# An antibody Fv against an ATPase with chaperone activity

The target was an ATPase with chaperone activity from Betaproteobacteria, possibly just one domain of it.

Target sequence: MSESQSMPVPGSFLALYEHARHGPRVPMREIIERHEFCEDLAGMMREPARALLHEMGITESDVLERCHRGLLDPGSGLSRAEADWVVRRLAELLA

Starting antibody Fv: VH: QVKLVQSGAEVKKPGASVKVSCKASGYSFTNYAIAWVRQAPGQGLEWIGEIIPFNGKTNYAQKFQGRATMTADTSTSTVYMELSSLRSEDTAVYYCARYWIFILAFDVWGQGTTVTVSS VL: DIQMTQSPSSLSASVGDRVTITCQASQDIDGYLNWYQQKPGKAPKLLIYYAKRLESGVPSRFSGSGSGTDYTFTISSLQPEDIATYYCQQGYTTVKTFGGGTKVEIK

Predicted complex (target, then binder):
Amino acid sequence: MSESQSMPVPGSFLALYEHARHGPRVPMREIIERHEFCEDLAGMMREPARALLHEMGITESDVLERCHRGLLDPGSGLSRAEADWVVRRLAELLA
Amino acid sequence: QVKLVQSGAEVKKPGASVKVSCKASGYSFTNYAIAWVRQAPGQGLEWIGEIIPFNGKTNYAQKFQGRATMTADTSTSTVYMELSSLRSEDTAVYYCARYWIFILAFDVWGQGTTVTVSS
Amino acid sequence: DIQMTQSPSSLSASVGDRVTITCQASQDIDGYLNWYQQKPGKAPKLLIYYAKRLESGVPSRFSGSGSGTDYTFTISSLQPEDIATYYCQQGYTTVKTFGGGTKVEIK
Repeated sequence: MSESQSMPVPGSFLALYEHARHGPRVPMREIIERHEFCEDLAGMMREPARALLHEMGITESDVLERCHRGLLDPGSGLSRAEADWVVRRLAELLA
Repeated sequence: QVKLVQSGAEVKKPGASVKVSCKASGYSFTNYAIAWVRQAPGQGLEWIGEIIPFNGKTNYAQKFQGRATMTADTSTSTVYMELSSLRSEDTAVYYCARYWIFILAFDVWGQGTTVTVSS
Repeated sequence: DIQMTQSPSSLSASVGDRVTITCQASQDIDGYLNWYQQKPGKAPKLLIYYAKRLESGVPSRFSGSGSGTDYTFTISSLQPEDIATYYCQQGYTTVKTFGGGTKVEIK
């Protein structure tokens, strides 16, 4: 079975596109593709983030801050809204 | 724009030490680690160790434990690797490479530093 | 340490051919597997990370797949500029390890 099929886009991710006041309407196919990319990225970061939590002086908020800073680096391929979403999603996965 | 620039080639005699520098620019130095990887002539890539700048922790491959020492100077965004008790088998190109602490892949590499150990 | 067994050690193919390189880890590495290209006299270049994610600026003819212990790197249509040695590398454990490399040549 392919995991790329049938993944529903959560309301939190759809909310990133609700207004469309700053550009052309985004097709649902693109929203699905962006969500799959962001969800997979959050999942990929989970085990490295857990390893950091086991080190002295590293809190969950510090881990998430470092994650967020890196996601905003040039060349990440993410908008600020997507980076914010990925950090929130990573926090959920760590809980 | 993101760059790792290494110090120049070295020629050493057996038993000496060598210290190679790696100066980073164009990124948030403490959010990335630096690893050192070497390549002997005609051979593959061999990981030596790493330094993690935000807490200063170092990790070394067992083969280099006790001979390799890595340090970082955050004020100059520079990492150093010192290898002691050199032997002819240490003749190699030495690379520094950075990785983002969340992805664990070496996305930027220095140009390499040739170290030749000969009698 | 995790042993990375990469095969073949060398191959020769024609322009336009599909090229496949495999990498086997001595234990489950949970997808933390990267692929690098190294041209003669140059530093390695990251192509693929986390088994299947293409690094920015890397041509789409390069792809990766696999999970657990078994990983595959594919060049869908070999180009003359793809002459290089390719390395896999696991990032799962503290001590990182590389495969032995695959030298790719054009017939």

The prefixes H: and L: mark the antibody's heavy and light chains, each numbered sequentially, and residues without a prefix belong to the target. All structures and effects on binding were computed by a predictive model, not measured.

The site was largely helical. CDR-H3 lay on a hydrophobic patch that included Met45, Leu52, Val63 and Cys67. CDR-H1 met Arg66 and Asp73 on one side, while the light chain met Phe37, Asp40 and Met44 on the other. Each mutant was built on, and compared with, the best design so far, called the working design.

## L:Gly31Lys

L:Gly31, in CDR-L1, had no steady contact with the target. When it became lysine, computed binding went up, and the mutant became the working design.

The lysine made no steady contact either, and a hydrogen bond from H:Asn31 to the Arg66 backbone disappeared. The contacts did not explain the gain, though replacing a flexible glycine can restrain a loop.

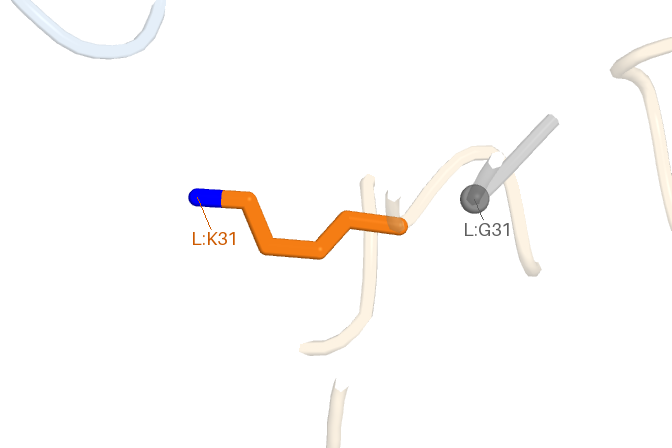
Close-up of L:Gly31Lys, with the old residue gray and the new one orange; target residues, blue in these views, are too distant to appear here. In every panel, a dashed line is a polar contact in that particular model; the text follows the consensus of the predictions, so the two can differ.

## H:Phe102Met and H:Ile103Val

Two CDR-H3 neighbors changed together. H:Phe102 had packed against Met45, Ala49, Leu52, Val63, Arg66 and Cys67, and H:Ile103 against Met44. The pair was computed to be unfavorable and was dropped.

The mutant could not be placed on the target with confidence, so its contacts were unknown. Losing a broad, rigid ring from the hydrophobic patch was a plausible cause, but the two mutations could not be separated.

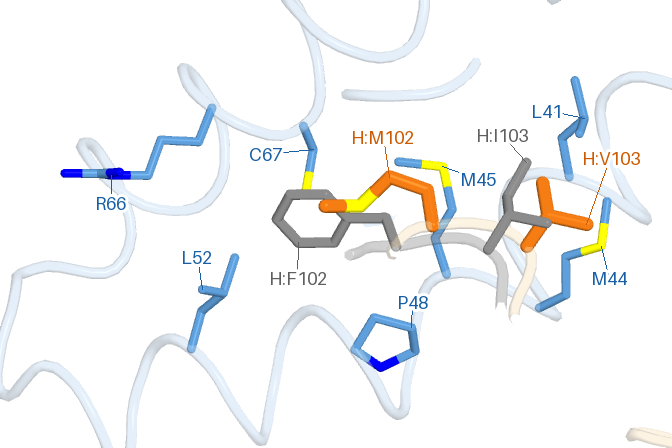
H:Phe102Met and H:Ile103Val, shown with Met44, Met45, Leu52, Arg66 and Cys67.

## L:Arg53Tyr

L:Arg53, in CDR-L2, lay against Phe37 and formed a salt bridge with Asp40. Tyrosine here raised computed binding and was carried forward.

It packed against Phe37, Asp40 and now Met44, and it hydrogen-bonded to Asp40. Elsewhere, L:Asp30 lost a salt bridge with Arg46. Tyrosine probably suited this mixed surface because its ring covered hydrophobic side chains while its hydroxyl still gave the aspartate a partner.

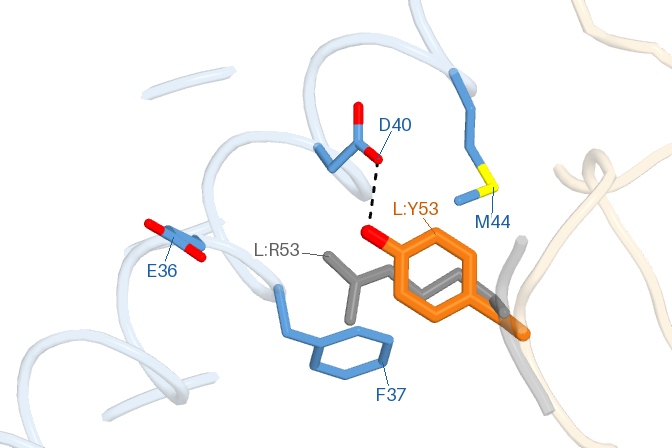
L:Arg53Tyr beside Glu36, Phe37, Asp40 and Met44.

## H:Asn31Leu and H:Trp100Phe

H:Asn31, in CDR-H1, only grazed Arg66 and Arg69 at this stage, while H:Trp100, in CDR-H3, covered Met45, Cys67, Gly70 and Leu71. With both replaced, computed binding went down sharply, and the working design stayed as it was.

No reliable binding arrangement emerged. One mutation had removed a polar amide and the other had shrunk an aromatic ring, but this mutant alone could not show which mattered.

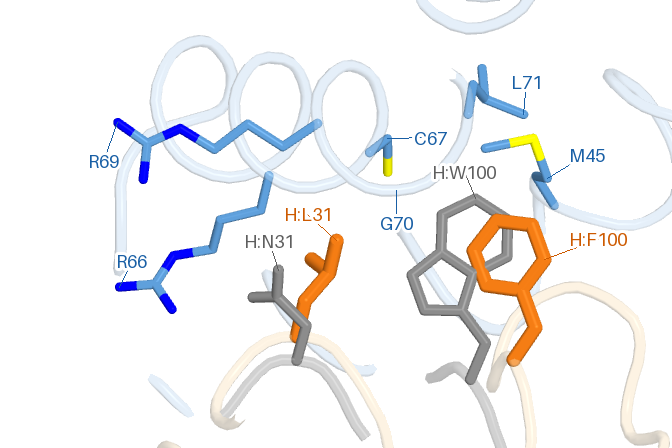
H:Asn31Leu and H:Trp100Phe with Met45, Arg66, Cys67, Arg69, Gly70 and Leu71.

## H:Trp100Phe

Next the tryptophan over Met45, Cys67, Gly70 and Leu71 was replaced on its own. Computed binding was essentially unchanged, and the mutant was not adopted.

Phenylalanine gave up Met45 but kept the other partners, and H:Asn31 regained its hydrogen bond to the Arg66 backbone. A smaller ring appeared sufficient here, which cast suspicion on H:Asn31Leu in the preceding pair.

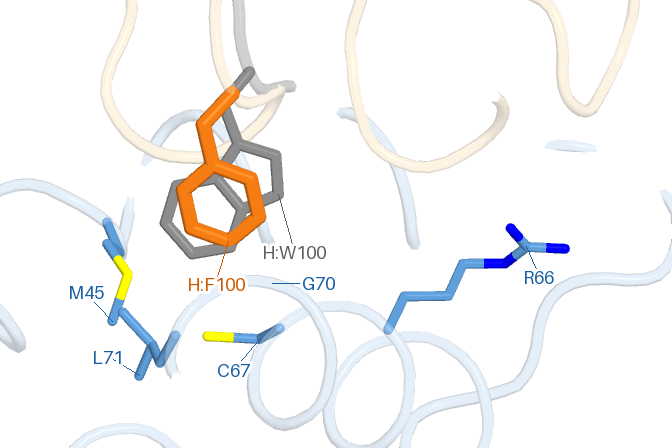
H:Trp100Phe next to Met45, Cys67, Gly70 and Leu71.

## H:Ser28Ile

H:Ser28 sat in CDR-H1 without any lasting target contact. Isoleucine was computed to be strongly unfavorable and was discarded.

It did not engage the target either, and the only new contact was a salt bridge between H:Lys57 and Glu55. The contacts left the loss unexplained. A branched hydrophobic side chain may have disturbed the loop's shape.

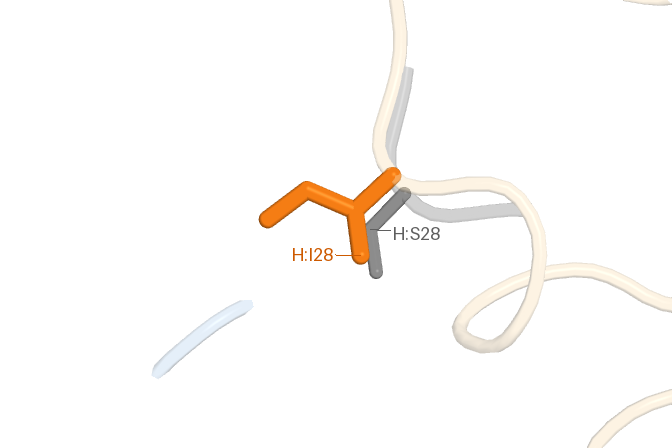
H:Ser28Ile, with no target residue near enough to be drawn.

## H:Asn31Leu

The asparagine that brushed Arg66 and Arg69 now became leucine with no other change. Computed binding fell steeply, so the mutation was not kept.

Leucine packed against both arginines, and contacts appeared from H:Ile52 to Met56 and from H:Lys57 to Glu55. More contact did not mean a better design. Leucine cannot hydrogen-bond through its side chain, which probably made it a poor fit for this polar edge. It was also enough by itself to account for the earlier loss alongside H:Trp100Phe.

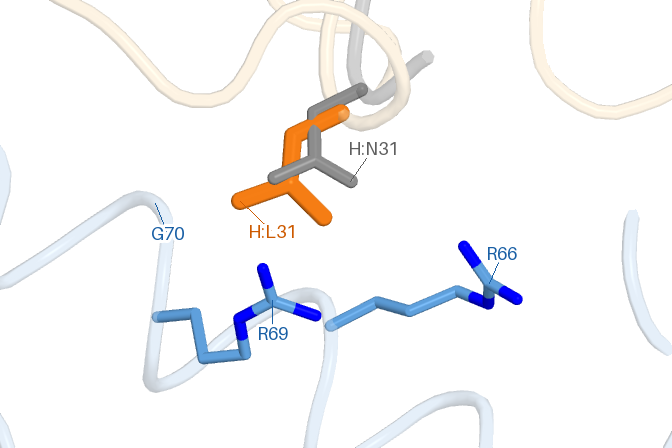
H:Asn31Leu near Arg66, Arg69 and Gly70.

## H:Trp100Phe and H:Ala105Lys

Both mutations lay in CDR-H3, where H:Trp100 rested on Met45, Cys67, Gly70 and Leu71, and H:Ala105 had no steady target contact. Computed binding went up by a large margin, and both entered the working design.

H:Phe100 packed on Cys67 and Gly70, while the lysine found no steady partner on the target. H:Thr30 and H:Asn31 gained hydrogen bonds to Arg66, and H:Phe102 extended to Pro48. Meanwhile H:Ile101 left Leu52, and H:Ile103 left Leu41 and Met44.

Because H:Trp100Phe alone had been neutral, the gain probably required the lysine, perhaps through a reseating of the loop. H:Ala105Lys was never tested alone, so it may have depended on the phenylalanine.

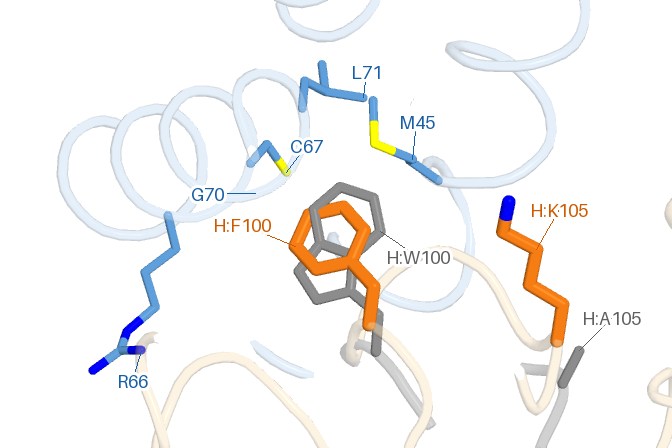
H:Trp100Phe and H:Ala105Lys, drawn with Met45, Arg66, Cys67, Gly70 and Leu71.

## H:Thr30Arg

H:Thr30, in CDR-H1, hydrogen-bonded to Arg66 through its backbone. Arginine lowered computed binding, and threonine was retained.

The mutation put a positive charge close to Arg66, and H:Asn31 lost its bond to that residue's backbone. Repulsion between the arginines likely unsettled the local hydrogen bonding.

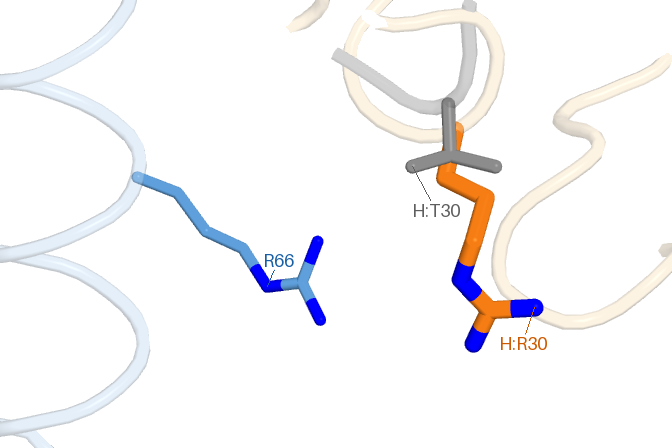
H:Thr30Arg and the target's Arg66.

## L:Tyr50Arg

L:Tyr50, in CDR-L2, lay across Asp40 and Met44. Arginine left computed binding about where it was and was not taken forward.

It kept both packing contacts and added a salt bridge with Asp40, but L:Lys52 lost its salt bridge with Glu36. One charge pair may simply have replaced another.

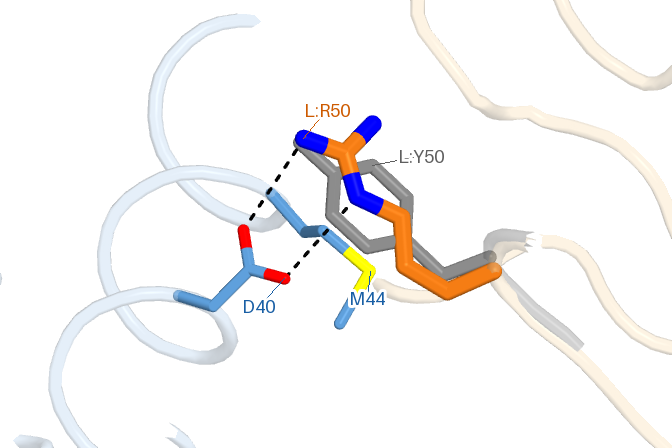
L:Tyr50Arg alongside Asp40 and Met44.

## H:Asn31Thr

By now H:Asn31 hydrogen-bonded to both the backbone and the side chain of Arg66. The change to threonine was computed to be unfavorable, and the asparagine stayed.

Threonine made only glancing contact with Arg66 and Arg69, and the H:Thr30 bond to Arg66 was also lost, although H:Phe100 picked up Leu71. Polarity alone was evidently insufficient. The short side chain probably could not reproduce the reach of the amide, which can both donate and accept hydrogen bonds.

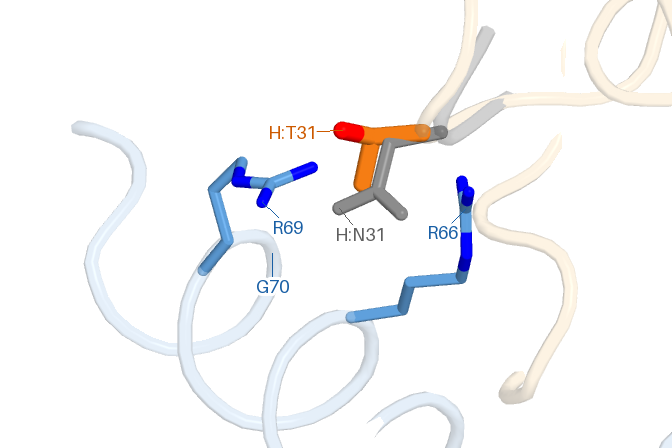
H:Asn31Thr with Arg66, Arg69 and Gly70 nearby.

## H:Ile103Leu

H:Ile103 touched Met45 in the working design. Exchanging it for its isomer made no appreciable difference to computed binding, so isoleucine remained.

Leucine packed against Leu41 and Met44 instead. This stretch of helix seemed to offer alternative, roughly equivalent resting places for an aliphatic side chain.

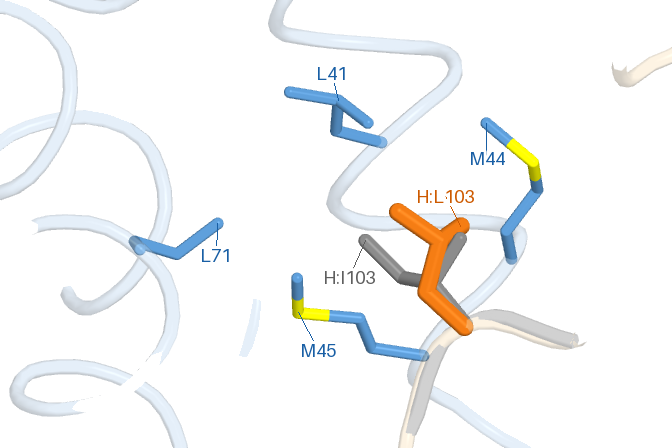
H:Ile103Leu among Leu41, Met44, Met45 and Leu71.

## L:Tyr32Gln

L:Tyr32, in CDR-L1, leaned on Met44. With glutamine in its place, computed binding held level, and the working design was left alone.

Glutamine had no steady target contact, so the tyrosine's packing appeared dispensable, perhaps because L:Tyr50 and L:Tyr53 also covered Met44.

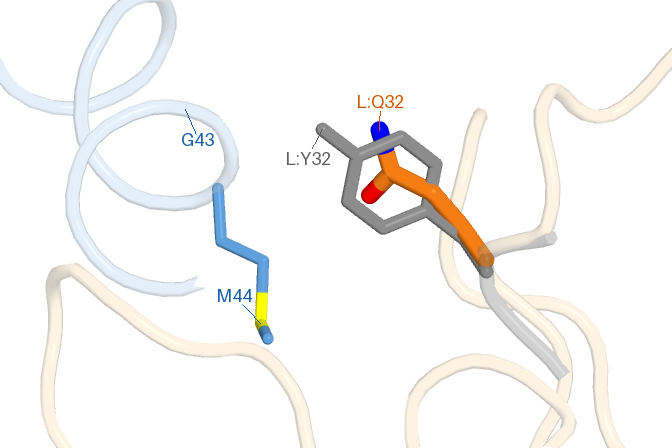
L:Tyr32Gln near Gly43 and Met44.

## H:Phe102Ile

H:Phe102 spanned Met45, Pro48, Ala49, Leu52, Val63, Arg66 and Cys67, reaching across two helices. Isoleucine sent computed binding far down and was rejected.

It reached only Met45, Leu52 and Cys67, and H:Asn31 lost its bond to the Arg66 backbone. New packing of H:Ile101 on Leu52 and H:Leu104 on Pro48 did not compensate. Together with the earlier methionine-containing mutant, this suggested that the pocket needed the size and flat shape of a ring as well as hydrophobicity.

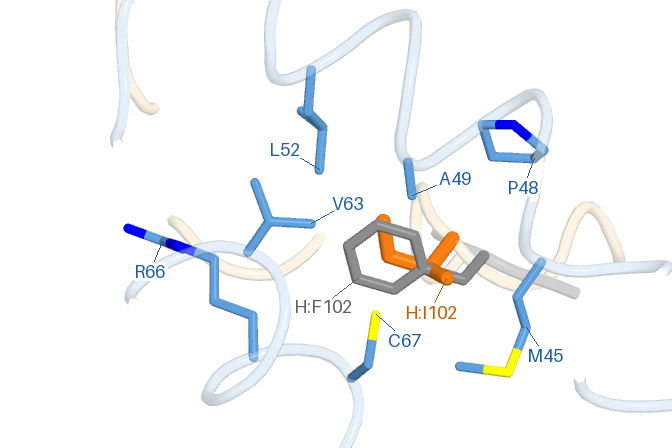
H:Phe102Ile surrounded by Met45, Pro48, Ala49, Leu52, Val63, Arg66 and Cys67.

## L:Tyr50Arg and L:Tyr53Leu

Both CDR-L2 tyrosines packed against Asp40 and Met44, and L:Tyr53 also touched Phe37 and hydrogen-bonded to Asp40. Replacing them together was computed to be highly unfavorable, and neither mutation was kept.

L:Arg50 touched only Met44, forming no salt bridge this time. L:Leu53 kept Phe37 and Asp40 but lost Met44 and the hydrogen bond. The link from L:Lys52 to Glu36 also broke. Since L:Tyr50Arg alone had been neutral, the leucine was the likelier cause, though a joint effect remained possible.

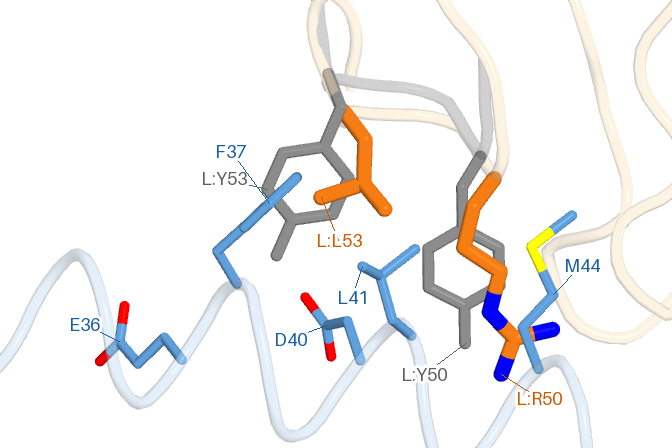
L:Tyr50Arg and L:Tyr53Leu facing Glu36, Phe37, Asp40, Leu41 and Met44.

## H:Asn31Glu

The asparagine bonded to the backbone and side chain of Arg66 was changed to a negatively charged residue. Computed binding went down, and the mutant was set aside.

Glutamate formed salt bridges with Arg66 and Arg69, but the bond to the Arg66 backbone went, as did that from H:Thr30. A carboxylate cannot donate a hydrogen bond, and exposed salt bridges often repay little of their desolvation cost. As with leucine and threonine, the likely problem was losing the compact amide's fit.

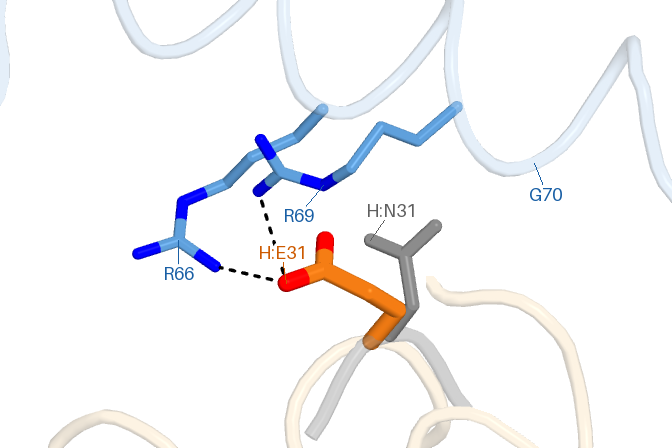
H:Asn31Glu beside Arg66, Arg69 and Gly70.

## L:Tyr53Val

L:Tyr53, which covered Phe37, Asp40 and Met44 and hydrogen-bonded to Asp40, was mutated alone. Valine caused a large drop in computed binding and was not retained.

Like leucine, it touched Phe37 and Asp40 but lacked both the Met44 contact and the hydrogen bond. Across the interface, H:Thr30 and H:Asn31 lost their bonds to Arg66, hinting that the whole Fv had shifted. Of the residues tried here, only tyrosine combined coverage of Met44 with a polar bond to Asp40.

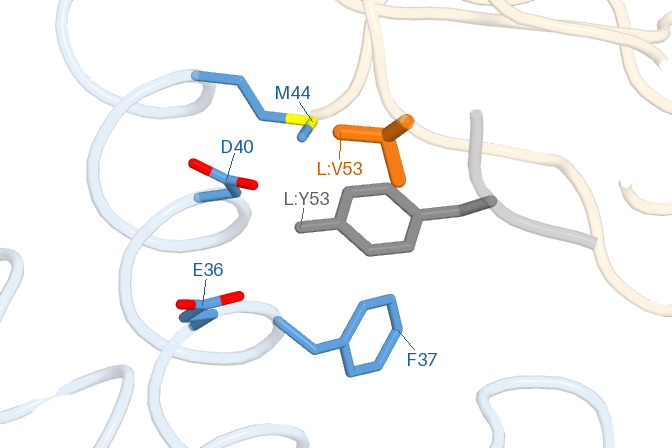
L:Tyr53Val with Glu36, Phe37, Asp40 and Met44.

## The final design and what the predictions favored

The best design overall carried L:Gly31Lys, L:Arg53Tyr, H:Trp100Phe and H:Ala105Lys. Its computed binding was far above that of the start, and its interface was predicted with confidence.

Final sequence: VH: QVKLVQSGAEVKKPGASVKVSCKASGYSFTNYAIAWVRQAPGQGLEWIGEIIPFNGKTNYAQKFQGRATMTADTSTSTVYMELSSLRSEDTAVYYCARYFIFILKFDVWGQGTTVTVSS VL: DIQMTQSPSSLSASVGDRVTITCQASQDIDKYLNWYQQKPGKAPKLLIYYAKYLESGVPSRFSGSGSGTDYTFTISSLQPEDIATYYCQQGYTTVKTFGGGTKVEIK

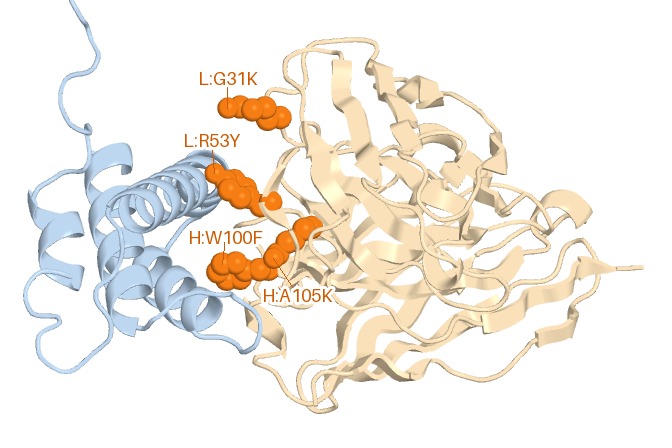
The whole final complex, with the target pale blue, the antibody pale orange and the side chains that differ from the start as orange spheres.

The predictions favored an interface carried by three positions. H:102 called for phenylalanine to fill the hydrophobic pocket between the helices bearing Met45 and Cys67. L:53 called for tyrosine, with its ring on Phe37 and Met44 and a hydrogen bond to Asp40. H:31 called for asparagine, bonding to Arg66 with support from the H:Thr30 backbone.

Other positions were more forgiving. H:100 accepted either aromatic residue tried, H:103 isoleucine or leucine, L:32 glutamine, and L:50 arginine while L:Tyr53 was present. Lysines at L:31 and H:105, the latter alongside H:Phe100, were favored despite making no steady target contact.

The predictions argued against aliphatic replacements for the rings at H:102 and L:53, a positive charge at H:30 beside Arg66, and isoleucine at H:28. They also disfavored trading the H:31 amide for extra packing or salt bridges.